# A nanobody against a Deinococcus DUF2470 protein

The starting design is a nanobody that lies across a strand and the end of a helix on its target, a DUF2470 domain-containing protein from an unclassified Deinococcus. Every structure and every effect on binding here comes from a prediction model, not from measurement.

Target: MTTLPHLSAEEAAAIIDHVNEDHPAELLLLARAFTPAPTPDAAAVTALYPDGLDLQVTHAAGQDTYRVPFTTTDVPPKGRLRATVAAARAQLNEQP

Starting nanobody: QVQLQESGGGLVQAGGSLRLSCAASGSISNAYVAGWYRQAPGKQRELVAAIFLNGNTLYANSVKGRFTISRDNAANTVYLQMNSLKPEDTAVYYCNVGEQLGGYNYEHYWGQGTQVTVSS

Modelled complex:
């Protein structure tokens, strides 16, 4: 259970809509790096928390939701997501 | 329902090392992520490190190069090797495990915490 304050519902919804509309490729990176979904086809944010997000991942067998943690809480929420995507890119570039 | 038990905390001099362990009392076969968080008095709880089923890891920038997370799936145990400890690492460290239960259903379990105190 996180002890961080929740974002307002309005702020969370706006960020979620923006990211799902404009950044689907980055969300796929999160799914590939930080979920066990095999060969994900698509990913969308369905909830945003101060310390992470819910990622709904679509794959051949259906859809599953995973919590992905943020690497920092010291910046505003868009920065937290950006940092986590950067971490995903770094992990995927380091895989053999 | 899974119960998590941390061990390995204590008092250590700056520059020293500790290894934290988190043993699960029940099955964590669906645990797609395991990790360590920490909280110092008056501060927000923060991620320290996480490890995923695929072996990928996340680290807080403040601990990269000094801490290593690992996972022994056969033993249902998660470890945090903490090297080059600094006074600012002083905190209660909490183990966390995330399980996927299917579709929208997932759960996160937390341990009770173990104190790490790093003296200068």
């Amino acid at each position: 259970m996180t002890t961080l304050p929740h974002l307002s519902a309005e702020e969370a919804a706006a960020i979620i809509d923006h990211v799902n509309e404009d950044h689907p490729a980055e969300l796929l990176l999160l799914a590939r790096a930080f979920t066990p979904a095999p060969t994900p086809d698509a990913a969308a944010v369905t909830a945003l928390y101060p310390d992470g997000l819910d990622l709904q991942v679509t794959h051949a067998a259906g859809q599953d939701t995973y919590r992905v943690p943020f690497t920092t809480t010291d910046v505003p929420p868009k920065g937290r997501l950006r940092a986590t995507v950067a971490a995903a890119r770094a992990q995927l570039n380091e895989q053999p | 329902q899974v119960q998590l038990q941390e061990s390995g905390g204590g008092l250590v001099q700056a520059g020293g090392s500790l290894r934290l362990s988190c043993a699960a009392s029940g099955s964590i076969s669906n645990a797609y992520v395991a990790g360590w968080y920490r909280q110092a008095p008056g501060k927000q709880r923060e991620l320290v490190a996480a490890i995923f089923l695929n072996g990928n890891t996340l680290y807080a920038n403040s601990v990269k190069g000094r801490f290593t997370i690992s996972r022994d799936n056969a033993a249902n145990t998660v470890y945090l090797q903490m090297n080059s400890l600094k006074p600012e690492d002083t905190a209660v460290y909490y183990c966390n495990v995330g399980e996927q239960l299917g579709g929208y259903n997932y759960e996160h379990y937390w341990g009770q915490g173990t104190q790490v105190t790093v003296s200068s």

Numbering runs sequentially along each chain, with no antibody scheme. The binder's CDR2 covers target A33, F34 and P69 and reaches Q91 and Q95. Its CDR3 follows the target strand from D64 to R67, while Y32 of CDR1 rests against target P36, Y66 and R67. Substitutions are always in the binder.

## CDR2 and the base of CDR3

What does L58M do in CDR2?

Result: It scores far below the starting design. Binder L58 packs against target F34, P69 and T71, but with methionine the model finds no reliable pose. Both side chains are hydrophobic, so the contacts offer little explanation.

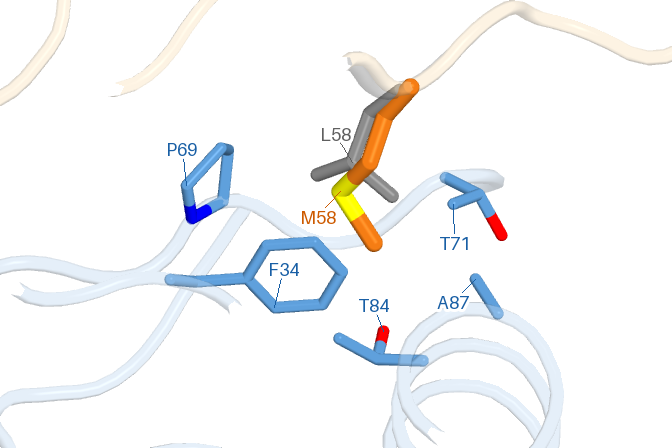
L58M overlaid on the earlier pose near target F34, P69 and T71, with the old side chain gray, the new one orange and target residues blue. Here and below, any dashes link polar atoms that lie close in one sampled model; only those that persist from model to model count as bonds in the text.

How does E99L fare in CDR3?

Result: Binding is predicted to diminish sharply. Binder E99 has no consistent target contact, yet the pose becomes uncertain without it. The glutamate may support the loop's shape.

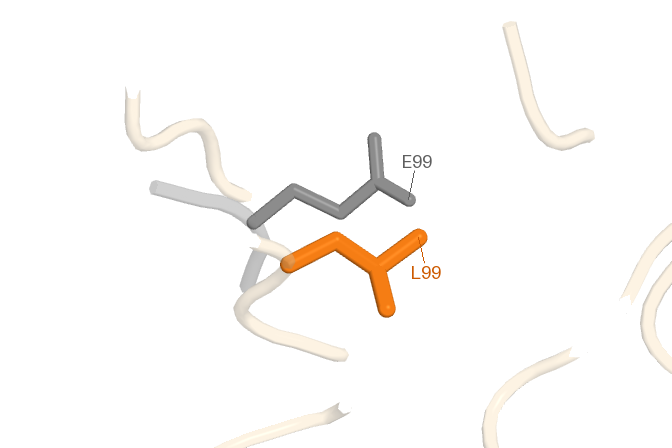
E99L, with no target residue close enough to draw.

What about T57V in CDR2?

Result: This variant scores far below the start, with no dependable pose. Binder T57 hydrogen-bonds to target Q91 through its backbone, which valine could also do. The lost hydroxyl may matter indirectly, or the starting pose may be fragile.

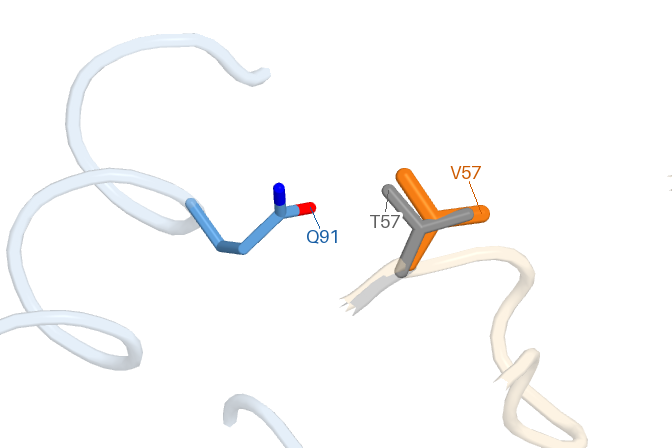
T57V overlaid on the earlier pose beside target Q91.

## Around target R67 and P69

What follows from H108D in CDR3?

Result: It is predicted to boost binding and becomes the running best. Histidine packs against target R67, whereas aspartate only grazes it, though its negative charge may suit the arginine. Elsewhere, binder Q44 gains packing on target P5, binder R45 a salt bridge to target D51, and binder Y104 a hydrogen bond to target Q56. Binder Y106 stops packing on target D54 and T65, so the benefit could reflect a wider adjustment.

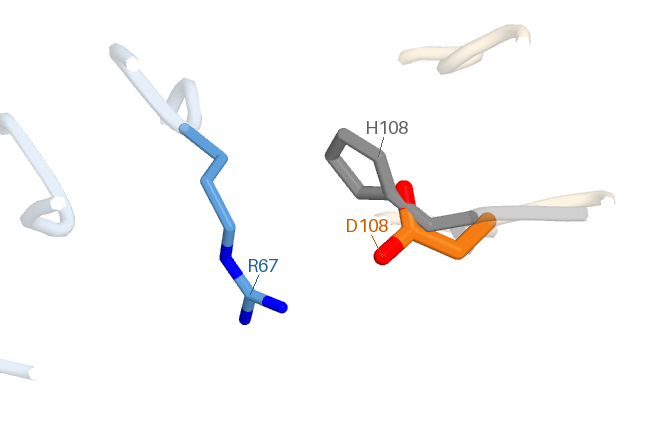
H108D beside target R67.

What happens with V33I and A34M in CDR1, plus L101V in CDR3?

Result: The trio scores above the running best, and all three are carried forward. None of the old side chains touches the target steadily, and of the new ones only I33 does, packing on target P69. Its extra carbon plausibly helps, but no substitution is tested alone. The recent Q44 and R45 contacts disappear, as does binder G103's hydrogen bond to target D64.

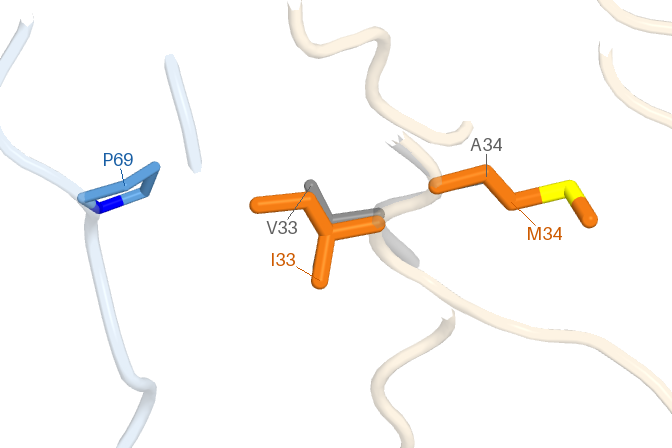
V33I and A34M, with target P69.

What does L58M do in this background?

Result: Now it scores above the running best and is kept. Methionine touches the same target residues as leucine: F34, P69 and T71. Its flexible chain may fit better now that binder I33 also meets P69, although the contacts do not establish this. A substitution's predicted effect can depend on the rest of the binder.

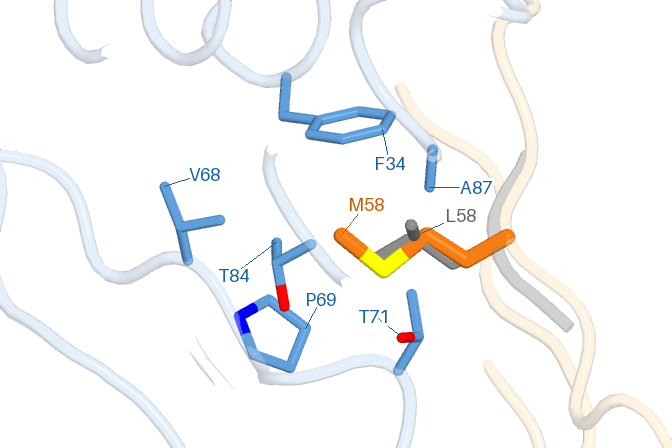
L58M among target F34, V68, P69 and T71.

## CDR3 along the target strand

How does Y106K compare?

Result: It scores below the running best. Tyrosine packs on target R67, while lysine makes no lasting contact. An aromatic ring can lie against an arginine, whereas another positive charge is probably a poor partner.

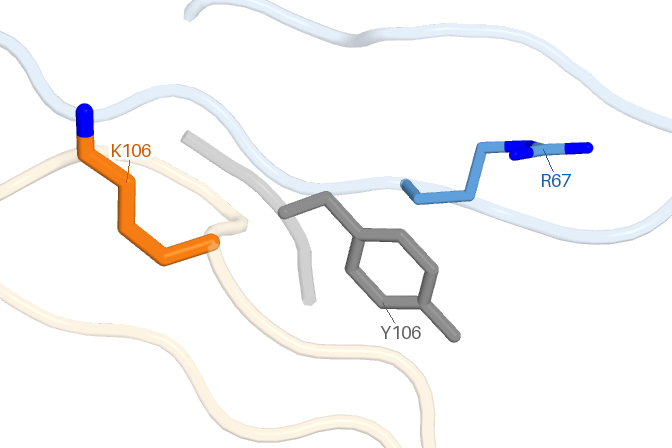
Y106K beside target R67.

What about G103D, Y104R and Y106E together?

Result: They are predicted to diminish binding greatly. Binder G103 loses its backbone hydrogen bond with target T65, position 104 its light touch on T65, and position 106 its packing on R67. Binder Q100 also lets go of the T65 backbone. The loop seems to peel off the strand, even with an acid available for R67, but blame cannot be apportioned.

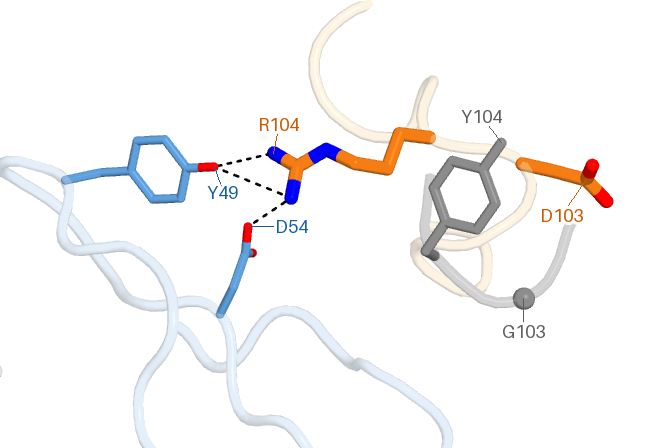
G103D and Y104R near target Y49 and D54, with the old binder overlaid on the new pose.

## The surface around target F34 and P36

What comes of Y32K in CDR1 with L53Q and N54D in CDR2?

Result: The variant falls far below the running best, and its placement is uncertain. Beforehand, binder Y32 packs on target P36 and Y66 and bonds to the R67 backbone, binder L53 brushes P36, and binder N54 bonds to the target A33 backbone. Losing the ring could be costly, as could aspartate's inability to donate a side-chain hydrogen bond.

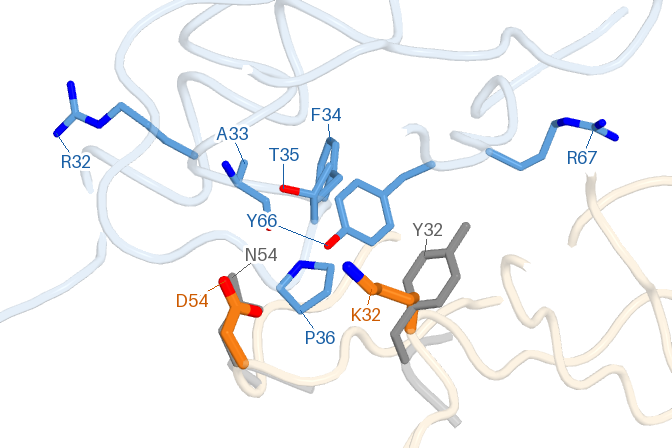
Y32K and N54D overlaid on the earlier pose near target A33, P36, Y66 and R67.

What is the effect of M58N?

Result: A steep drop in binding is predicted, with no trustworthy pose. Methionine covers target F34, P69 and T71, and a short, polar asparagine is probably ill suited to that largely nonpolar patch.

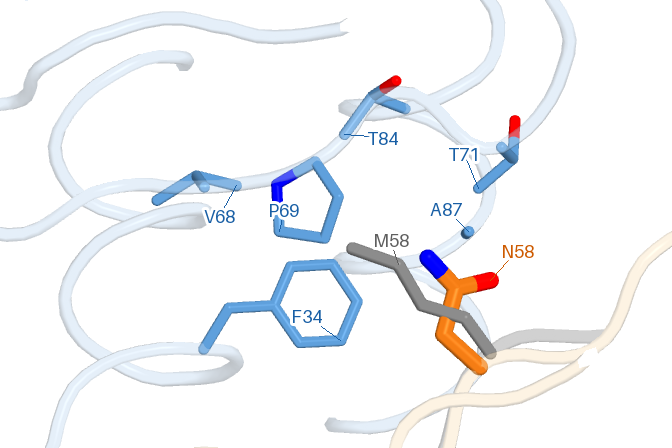
M58N among target F34, V68, P69 and T71.

How do Y32M, M58E and Q100L fare together?

Result: They score far below the running best, leaving the pose unresolved. The variant removes binder Y32's ring and puts a charge at the position facing target F34. It also replaces binder Q100, which packs on target Y66 and hydrogen-bonds to D64 and the T65 backbone. Leucine's side chain cannot make such bonds, but any of these changes could be responsible.

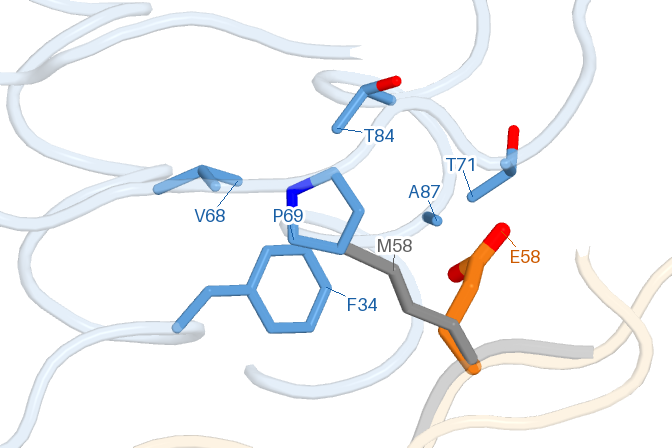
M58E overlaid on the earlier pose near target F34, P69 and T71.

And F52N, N54E and Y106R?

Result: This combination is predicted to diminish binding severely, and no convincing pose emerges. Binder F52's ring on target F34, binder N54's bond to target A33 and binder Y106's ring on target R67 are all at stake. Arginine facing arginine may be unfavorable, though its share is unknown.

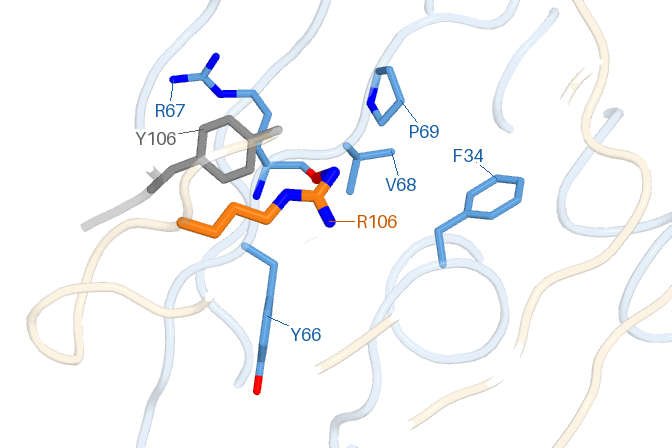
Y106R near target Y66, R67 and V68.

What does N56T do in CDR2?

Result: It scores far below the running best. Threonine still packs on target F34 and Q91 but lacks asparagine's hydrogen bonds to the target A33 backbone and Q95. Binder N54 and T57 lose their bonds to target A33 and Q91 too, while binder R45 gains packing on target M1. The asparagine appears to organize the loop's hydrogen bonds.

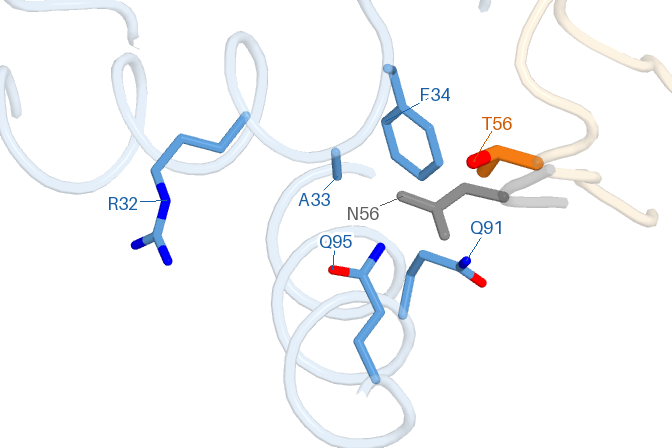
N56T among target A33, F34, Q91 and Q95.

Where do F52L, M58L and Q100S land?

Result: They land far below the running best. Binder L52 touches target T35 as well as F34, L58 misses target T71, and S100 keeps the T65 and Y66 contacts but loses D64. Binder N54 releases target A33, and Q44 leaves target L4. New contacts from binder R45, L47 and N56 to target D51, P69 and Q91, respectively, apparently do not compensate.

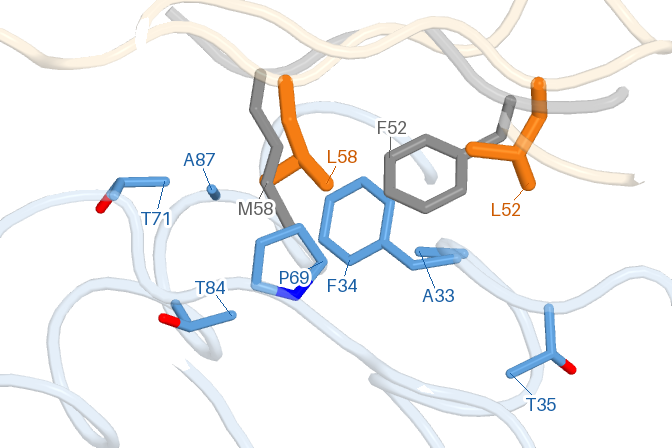
M58L and F52L near target F34, T35, P69 and T71.

What does F52L do alone?

Result: It too scores far below the running best, so it could account for the preceding drop. Leucine again touches target F34 and T35, the L47 and N56 contacts recur, and binder N54 again loses target A33. The phenylalanine ring may position CDR2 for that bond.

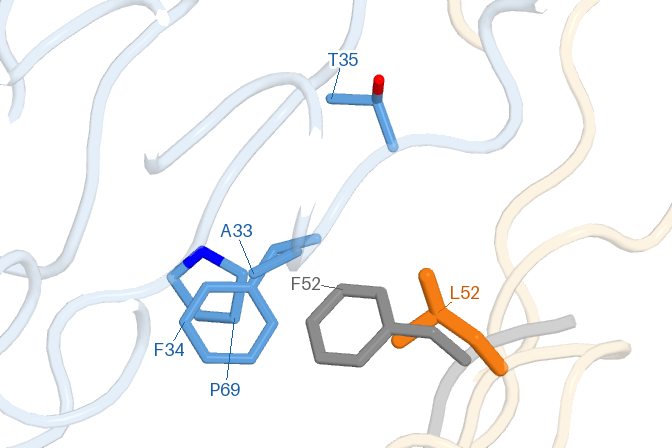
F52L near target A33, F34, T35 and P69.

What about Y32F in CDR1?

Result: It is predicted to diminish binding. Phenylalanine keeps the packing on target P36 and Y66 and touches R67, but the hydrogen bond to the R67 backbone is gone. Although binder R45 gains a salt bridge to target D51, the missing hydroxyl seems to count for more.

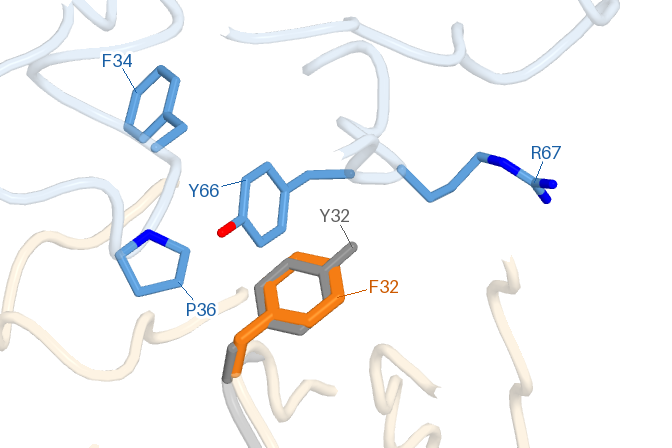
Y32F among target P36, Y66 and R67.

## The whole interface

The best design carries V33I, A34M, L58M, L101V and H108D. It scores far above the start, with a confidently predicted interface.

Final nanobody: QVQLQESGGGLVQAGGSLRLSCAASGSISNAYIMGWYRQAPGKQRELVAAIFLNGNTMYANSVKGRFTISRDNAANTVYLQMNSLKPEDTAVYYCNVGEQVGGYNYEDYWGQGTQVTVSS

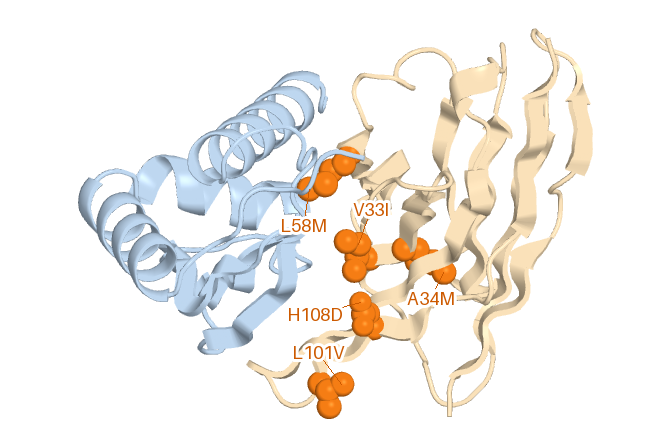
The final complex, with the target pale blue, the binder pale orange and side chains that differ from the start as orange spheres.

What does this target want? The predictions favor hydrophobic cover over target F34 and P69: an aromatic ring at binder position 52, methionine at 58 in this background, and possibly isoleucine at 33. They also favor hydrogen bonds to the target backbone, from binder Y32 to R67, from N54 and N56 to A33, and from Q100 and G103 to T65. Near target R67, they prefer tyrosine at binder position 106 and aspartate at 108.

The modelled results argue against polar side chains at binder position 58, positive charge at 106, and replacing N56 or either of the aromatics at 32 and 52 with the near relatives tried here. Binder E99 and T57 are best left alone, though each was tested only in the starting design. New contacts elsewhere did not rescue any variant that lost the backbone bond to target A33 or R67.